# A nanobody against a GIY-YIG nuclease family protein

The target is a bacterial GIY-YIG nuclease family protein.

Target sequence: MAYVYILRCSDDTYYTGWTKDIDNRLKVHNRGRASKYTRVRLPVKLIYFEYYESESEAKKREAAIKKLSRKEKEKLIKSDENKRRNSNEQRNYAGKESMGGNRCQSKP

Starting nanobody, numbered sequentially along the chain: QVQLQESGGGLVQPGGSLRLSCAASGFTFSNYPMSWVRQAPGEGREWVSYILPSGSSTYYADSVKGRFTIARDNVKNTLYLLMDSLKSDDTAVYYCARATGGPLGPGGLRGLGVWGQGTQVTVSS

The two are predicted to dock like this:
């Protein structure tokens, strides 16, 4: 089992990676020991992940996500917004998309 | 066979405290991020908190930060939400949920694939 993940950095940029241990990887990022990119942009926060049975599939998905533009990544990580007043309309739109794997195929 | 069962809700006065529990079965609890989500009457579902598989990293909605604490016991397969300084705005049905992939945090409801049946928390004077 492996994770493909997206972090939001302190400068509001995104970092994409993969790992077999998301707890440890996040700690290593926030200790400044994971990546030169994130080390100067701490703290980082996990905002998106996907599971894969194989490392091979996770690495392939990571590469695909890294090719996405910022706008495309935001579409990937965006979910239903909380609407403070009208839950009936929110429920009608929410819950249609289940996360079971790769969904974003945007290419340059 | 995957099941999540919440308990510990009830009626409490403003400023009071409650501890919610969520018993997990039918899956390897320690492998999954877990979330608390709440739904007030007539409103949409609101993400409250999530916790990573080991329990070492926790995240909170701004509306509850500093008042609520999420925790997990991977030996007992149980998720907790300790709620302090409760306000009337915290009145809701509280659900625990297993994250199966997708967004986490604010608005991250579609990443939550398995839900409990909920426990009612009512804060009133």
């Amino acid at each position: 089992m492996a994770y493909v993940y997206i972090l939001r950095c302190s400068d509001d940029t995104y970092y994409t990676g993969w790992t077999k241990d998301i707890d440890n990887r996040l700690k290593v990022h926030n200790r400044g020991r994971a990546s030169k990119y994130t080390r100067v942009r701490l703290p980082v926060k996990l905002i998106y992940f996907e599971y894969y049975e194989s490392e091979s599939e996770a690495k392939k998905r990571e590469a695909a996500i890294k090719k996405l533009s910022r706008k495309e990544k935001e579409k990937l990580i965006k979910s239903d917004e909380n609407k403070r007043r009208n839950s009936n309309e929110q429920r009608n739109y929410a819950g249609k998309e289940s996360m079971g794997g790769n969904r974003c195929q945007s290419k340059p | 066979q995957v099941q999540l069962q919440e308990s510990g809700g009830g009626l409490v006065q403003p400023g009071g405290s409650l501890r919610l529990s969520c018993a997990a079965s039918g899956f390897t609890f320690s492998n999954y991020p877990m979330s608390w989500v709440r739904q007030a009457p007539g409103e949409g579902r609101e993400w409250v908190s999530y916790i990573l598989p080991s329990g070492s990293s926790t995240y909170y909605a701004d509306s509850v930060k500093g008042r609520f604490t999420i925790a997990r016991d991977n030996v007992k397969n149980t998720l907790y939400l300790l709620m302090d300084s409760l306000k009337s705005d915290d009145t809701a049905v509280y659900y625990c949920a297993r994250a199966t992939g997708g967004p986490l945090g604010p608005g991250g409801l579609r990443g939550l694939g398995v839900w409990g049946q909920g426990t009612q928390v009512t804060v009133s004077s």

All structures and binding outcomes here are computed predictions, not measurements.

## CDR2 and CDR3 around the target's Leu46

The first mutant changes the nanobody's leucine 52 to glutamine and leucine 104 to arginine, and predicted recognition deteriorates sharply from the starting design, our reference. Leu52 in CDR2 rests on the target's Leu46, while Leu104 in CDR3 covers target Leu46, Ile47 and Phe49 and pairs its backbone with Ile47. The mutant has no reliable placement. Polar groups probably suit this greasy patch poorly, though the two mutations cannot be separated.

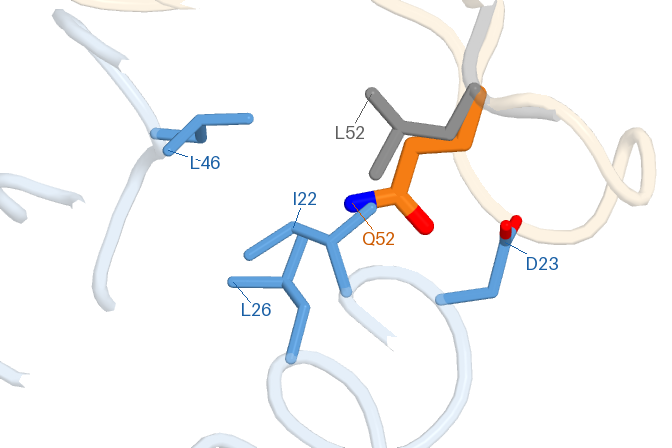
Leucine 52 (gray) to glutamine (orange), overlaid on the reference pose, with target Ile22, Asp23, Leu26 and Leu46 in blue. Dashes in these pictures mark polar contacts in a single prediction; only those that persist from model to model count as bonds in the text.

Set against the same reference, leucine 52 to serine with glycine 107 to histidine gives far inferior predicted binding. Again no convincing complex emerges. Serine may be too short to reach the target's Leu46, and histidine adds bulk in CDR3 where glycine only grazes target Ser79.

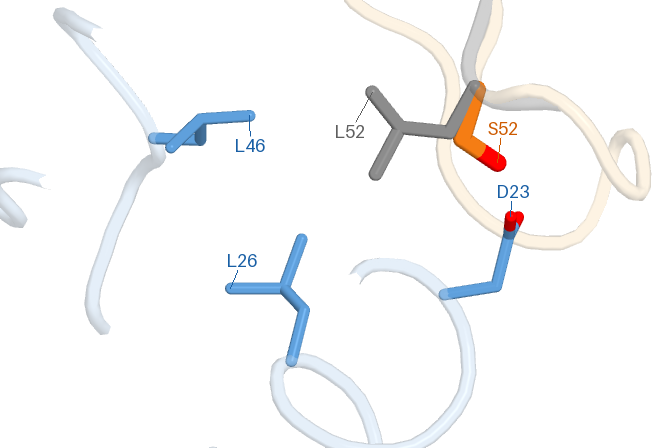
Leucine 52 to serine, overlaid on the reference pose near target Asp23, Leu26 and Leu46.

Glycine 113 to aspartate appears beneficial to predicted binding, and this mutant becomes the reference. Neither residue at this CDR3 position makes a lasting target contact. The nanobody shifts, and its Arg110 loses a hydrogen bond to the backbone of target Lys78, so the contacts do not explain the gain.

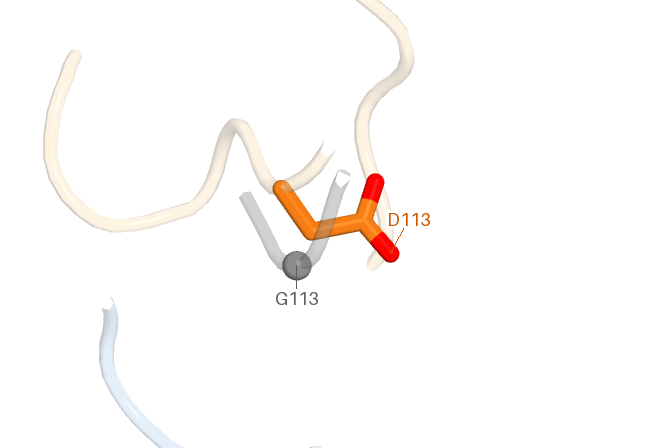
Glycine 113 to aspartate, with no target residue close enough to draw.

Under glycine 107 to arginine and aspartate 113 to arginine, computed binding is far worse. The reference has only a glancing contact here, between its Gly107 and target Ser79, and the mutant cannot be placed with confidence. Two long cationic side chains may disturb the shape of CDR3.

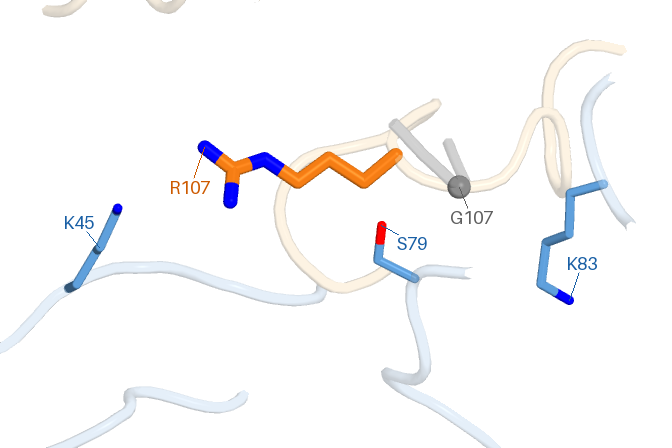
Glycine 107 to arginine, overlaid on the reference pose near target Lys45, Ser79 and Lys83.

## CDR1 and CDR3 against the target's aromatic residues

Following asparagine 31 to isoleucine, predicted binding is reduced. Both residues lie against the target's Met1 and hydrogen-bond to its Tyr3 through their backbone. The nanobody moves, but these unchanged contacts offer no reason for the loss.

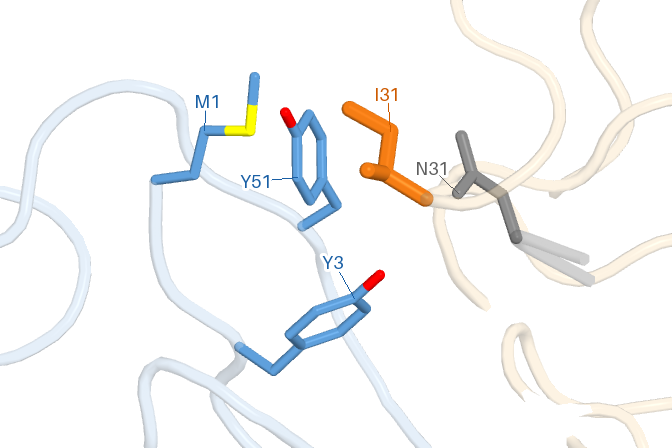
Asparagine 31 to isoleucine, beside target Met1, Tyr3 and Tyr51.

For threonine 100 to leucine, the computed verdict is unfavorable. The backbone pairing with target Tyr51 survives, and leucine adds side-chain contact with that tyrosine and target Ala94. The pose also shifts, so accommodating leucine may cost more than the added packing returns.

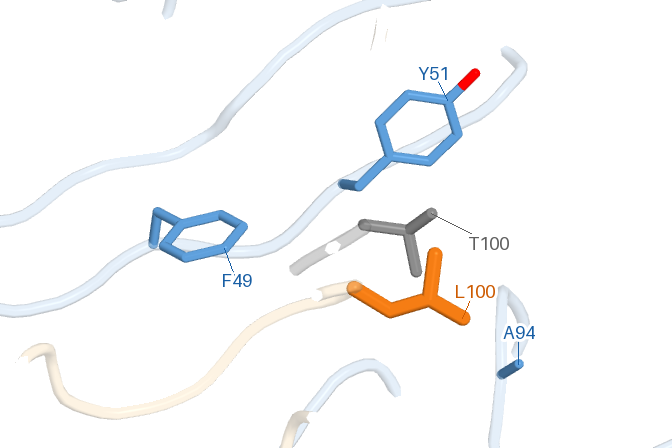
Threonine 100 to leucine, with target Phe49, Tyr51 and Ala94.

Should tyrosine 32 go to histidine and threonine 100 to methionine, recognition is expected to improve, and both mutations enter the reference. In an adjusted pose, His32 keeps the old ring's contact with target Tyr51, while Met100 retains the backbone bond to that residue and also leans against it. Flexible, unbranched methionine may fit the ring better than leucine does, but the gain could equally come from histidine.

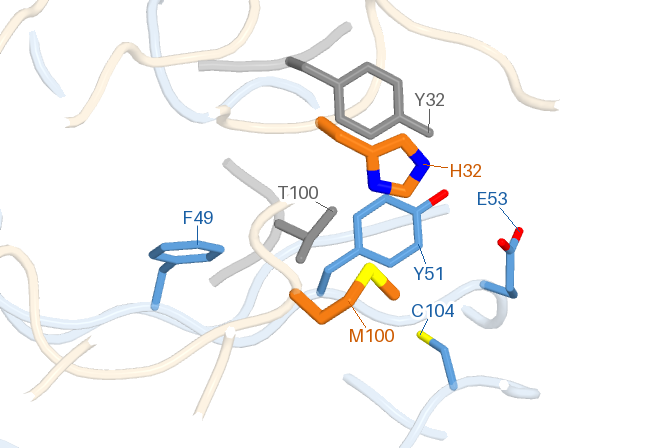
Threonine 100 to methionine and tyrosine 32 to histidine, with target Phe49, Tyr51, Glu53 and Cys104.

Compared with this new reference, proline 33 to isoleucine is far inferior in predicted binding. Isoleucine still meets target Phe49, but the nanobody resettles. Its Tyr50 gains a hydrogen bond to the backbone of target Leu46, its Leu52 leaves that residue for target Asp23, and its Met100 loses the backbone bond to target Tyr51. The cost may lie in this rearrangement more than in the side chain itself.

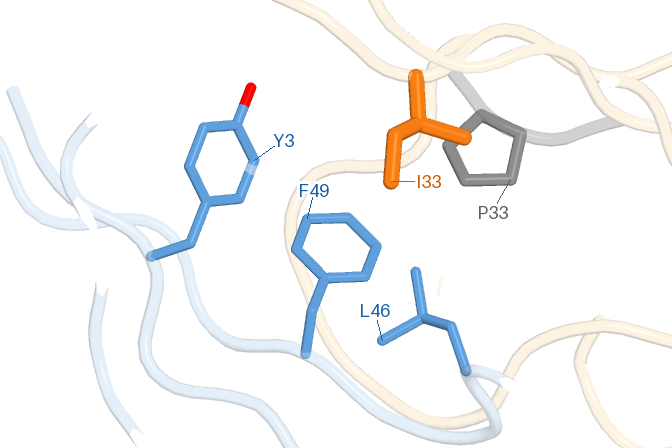
Proline 33 to isoleucine, with target Tyr3, Leu46 and Phe49.

## The target's Asp23 and the strand edge

Serine 54 to glycine with proline 106 to arginine appears beneficial to modelled binding, and both are carried forward. Gly54 gives up serine's side-chain contacts with target Asp23 but keeps the backbone hydrogen bond. The nanobody's Gly55 and Ser56 now add backbone bonds to that aspartate, and Leu52 settles against it. Glycine plausibly lets the turn wrap its amides around the carboxylate. Arg106 has no persistent contact where proline brushes target Asp80, though its contribution is not isolated.

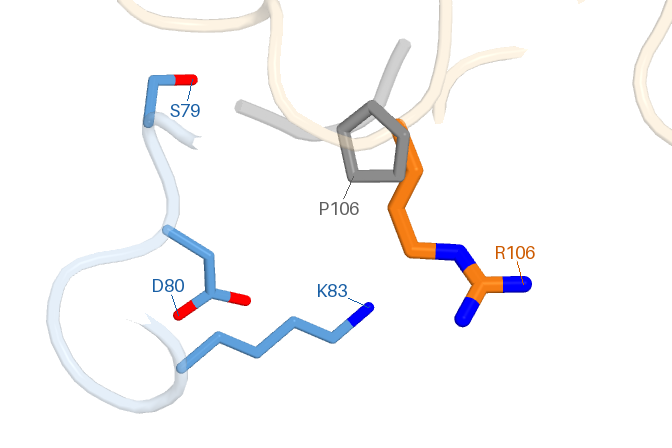
Proline 106 to arginine, near target Ser79, Asp80 and Lys83.

With tyrosine 50 to isoleucine and glycine 102 to valine, predicted binding is much worse. Both positions keep their contacts with target Phe49, and valine adds side-chain packing there. However, the nanobody's Leu52 loses contact with target Asp23, and Ser56 loses its packing and backbone bond to it. Reshaping the surface over Phe49 may lever CDR2 away.

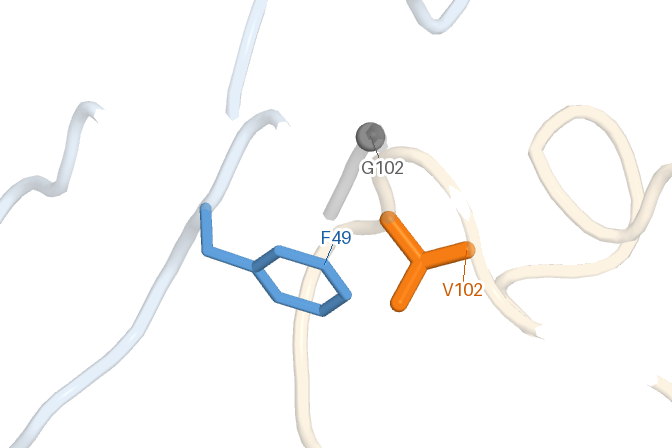
Glycine 102 to valine at target Phe49, with the reference overlaid on the new pose.

After leucine 52 to threonine, glycine 55 to serine and glycine 102 to leucine, computed binding is greatly reduced. In the reference, Leu52 spans target Asp23 and Leu46, Gly55 bonds to that aspartate, and Gly102 pairs with the backbone of target Phe49. The mutant finds no dependable pose, perhaps because side chains crowd these close backbone approaches.

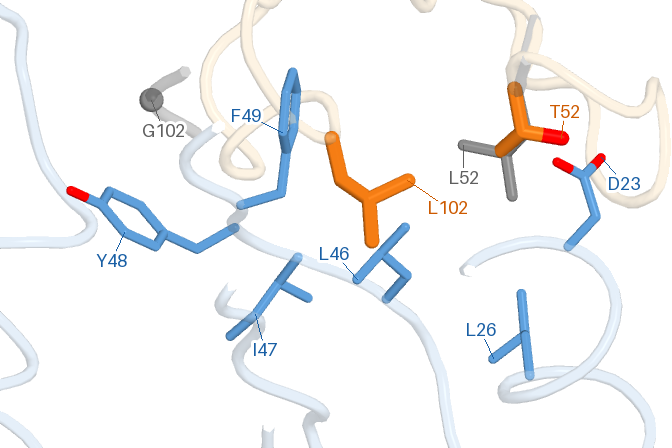
Glycine 102 to leucine and leucine 52 to threonine, overlaid on the reference pose near target Asp23, Leu46 and Phe49.

For leucine 52 to histidine, glycine 55 to histidine and leucine 104 to tryptophan, the predicted verdict is strongly unfavorable. The reference's Leu104 lies along the target strand from Leu46 to Phe49, where tryptophan may be too large, and the histidines could crowd the turn at target Asp23. Without a trustworthy complex, both explanations remain guesses.

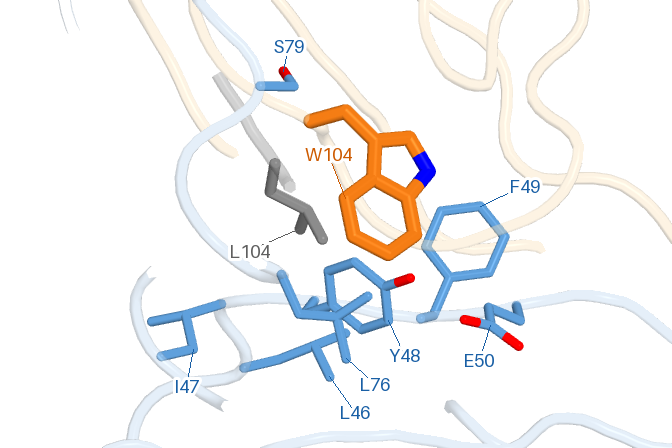
Leucine 104 to tryptophan, overlaid on the reference pose along target Leu46, Ile47, Tyr48 and Phe49.

If proline 33 goes to isoleucine, leucine 104 to valine and arginine 106 back to proline, predicted recognition improves greatly, giving a new reference. Ile33 keeps the contact with target Phe49 and adds packing and a backbone hydrogen bond to target Tyr3. Val104 lets go of target Tyr48 but retains the other strand contacts, and Pro106 again skims target Asp80. The nanobody's Tyr59 takes over from Leu52 against target Leu46.

Isoleucine 33 fares badly as a single mutation on an earlier reference, so context evidently matters. The smaller, strand-favoring valine or the remodelled CDR2 turn may allow a pose that accommodates it.

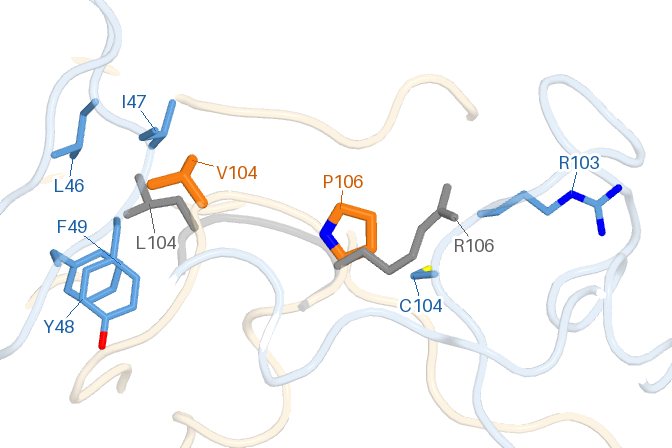
Leucine 104 to valine and arginine 106 to proline, with the reference overlaid on the new pose and target Leu46 to Phe49 drawn.

## The rim near the target's Met1 and Asp80

Against this reference, asparagine 31 to isoleucine, proline 106 to tryptophan and glycine 107 to serine give inferior predicted binding. Ile31 keeps asparagine's contacts and also reaches target Tyr51. Trp106 only brushes target Asn82 and Lys83, and Ser107 grazes target Asp80. The added bulk seems to buy little interface, though no one mutation can be blamed.

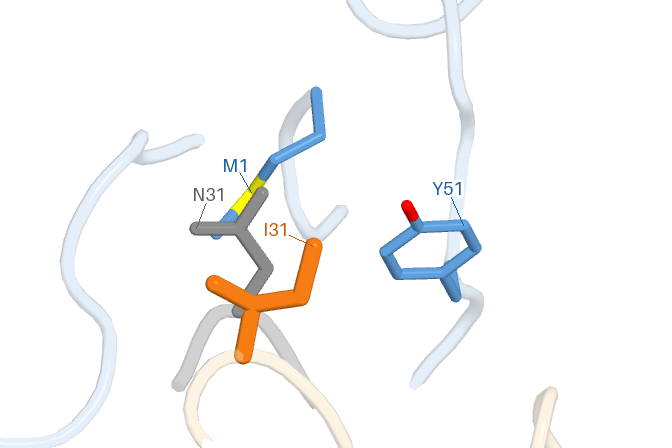
Asparagine 31 to isoleucine, with target Met1 and Tyr51.

Leucine 52 to asparagine with glycine 107 to tyrosine appears highly detrimental to computed binding. In the reference, Leu52 lies against target Asp23, and Gly107 sits lightly by target Asp80 and Glu81. The mutant has no credible placement, which could reflect lost packing, a distorted CDR3 or both.

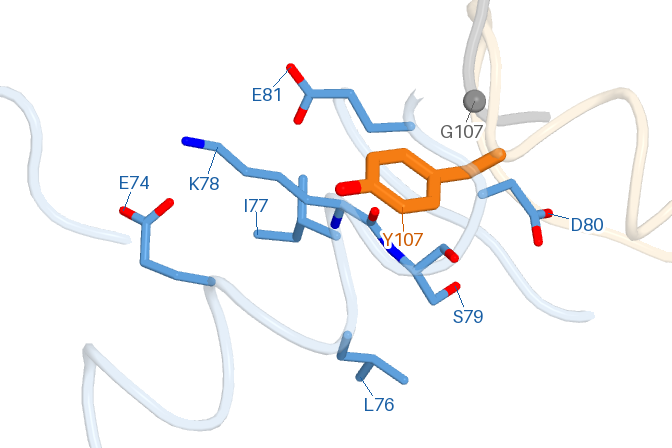
Glycine 107 to tyrosine, overlaid on the reference pose near target Leu76 to Glu81.

Under glycine 107 to arginine alone, predicted binding is far worse. In a shifted pose, arginine replaces glycine's faint contacts with packing, a backbone hydrogen bond and a salt bridge to target Asp80. Those attractive contacts do not explain the loss. Since every mutant replacing Gly107 falls behind, the loop may need glycine's small size or backbone freedom.

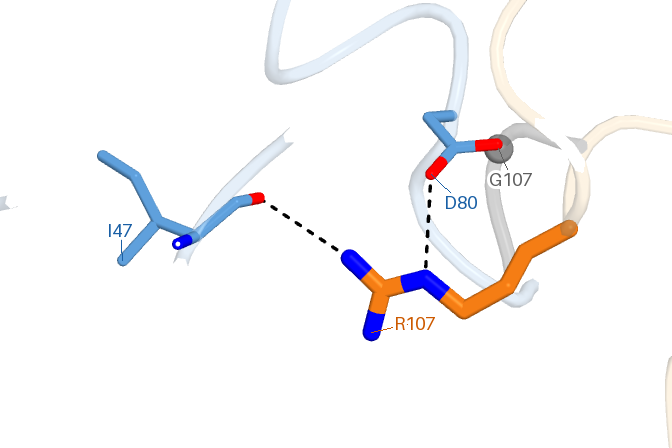
Glycine 107 to arginine, with the reference overlaid on the new pose and target Ile47 and Asp80 drawn.

## The whole interface

The best design is the reference that introduces Val104, and its predicted binding is far better than the start's, with a confidently modelled interface. It differs from the start at His32, Ile33, Gly54, Met100, Val104 and Asp113.

Final sequence: QVQLQESGGGLVQPGGSLRLSCAASGFTFSNHIMSWVRQAPGEGREWVSYILPGGSSTYYADSVKGRFTIARDNVKNTLYLLMDSLKSDDTAVYYCARAMGGPVGPGGLRGLDVWGQGTQVTVSS

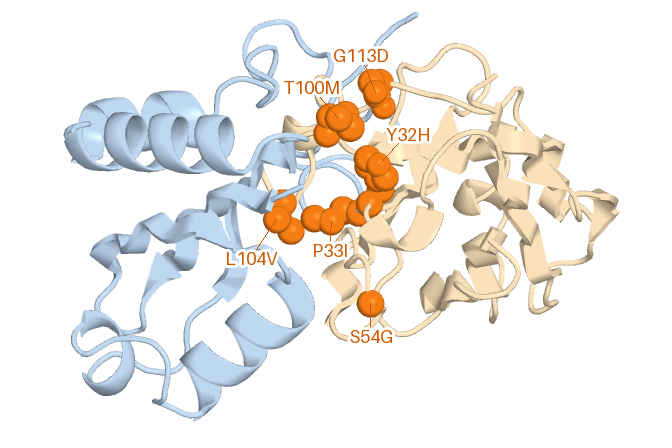
The final complex, with the target pale blue, the nanobody pale orange and side chains that differ from the start as orange spheres.

The predictions favor a binder whose CDR3 backbone pairs with the target strand, through Met100 to Tyr51, Gly102 to Phe49 and Val104 to Ile47. Hydrophobic and aromatic side chains surround that pairing. The binder's Ile33, Tyr50 and Ala99 meet target Phe49, His32 and Met100 meet target Tyr51, Tyr59 and Val104 cover target Leu46, and Pro103 sits on target Tyr48 and Ile77. Among the polar contacts, a glycine-rich turn at binder positions 54 to 56 holds target Asp23, supported by Leu52, while Arg110 forms a salt bridge with target Asp80.

The predictions also favor keeping the binder's Asn31, Asp113 and especially Gly107. Replacing Leu52, adding side chains at 55 or 102, and putting a bulky or charged residue at 104 all look best avoided, although that evidence comes only from combined mutations. An extra local contact seems worth having only when the backbone pairing and the hold on target Asp23 survive it.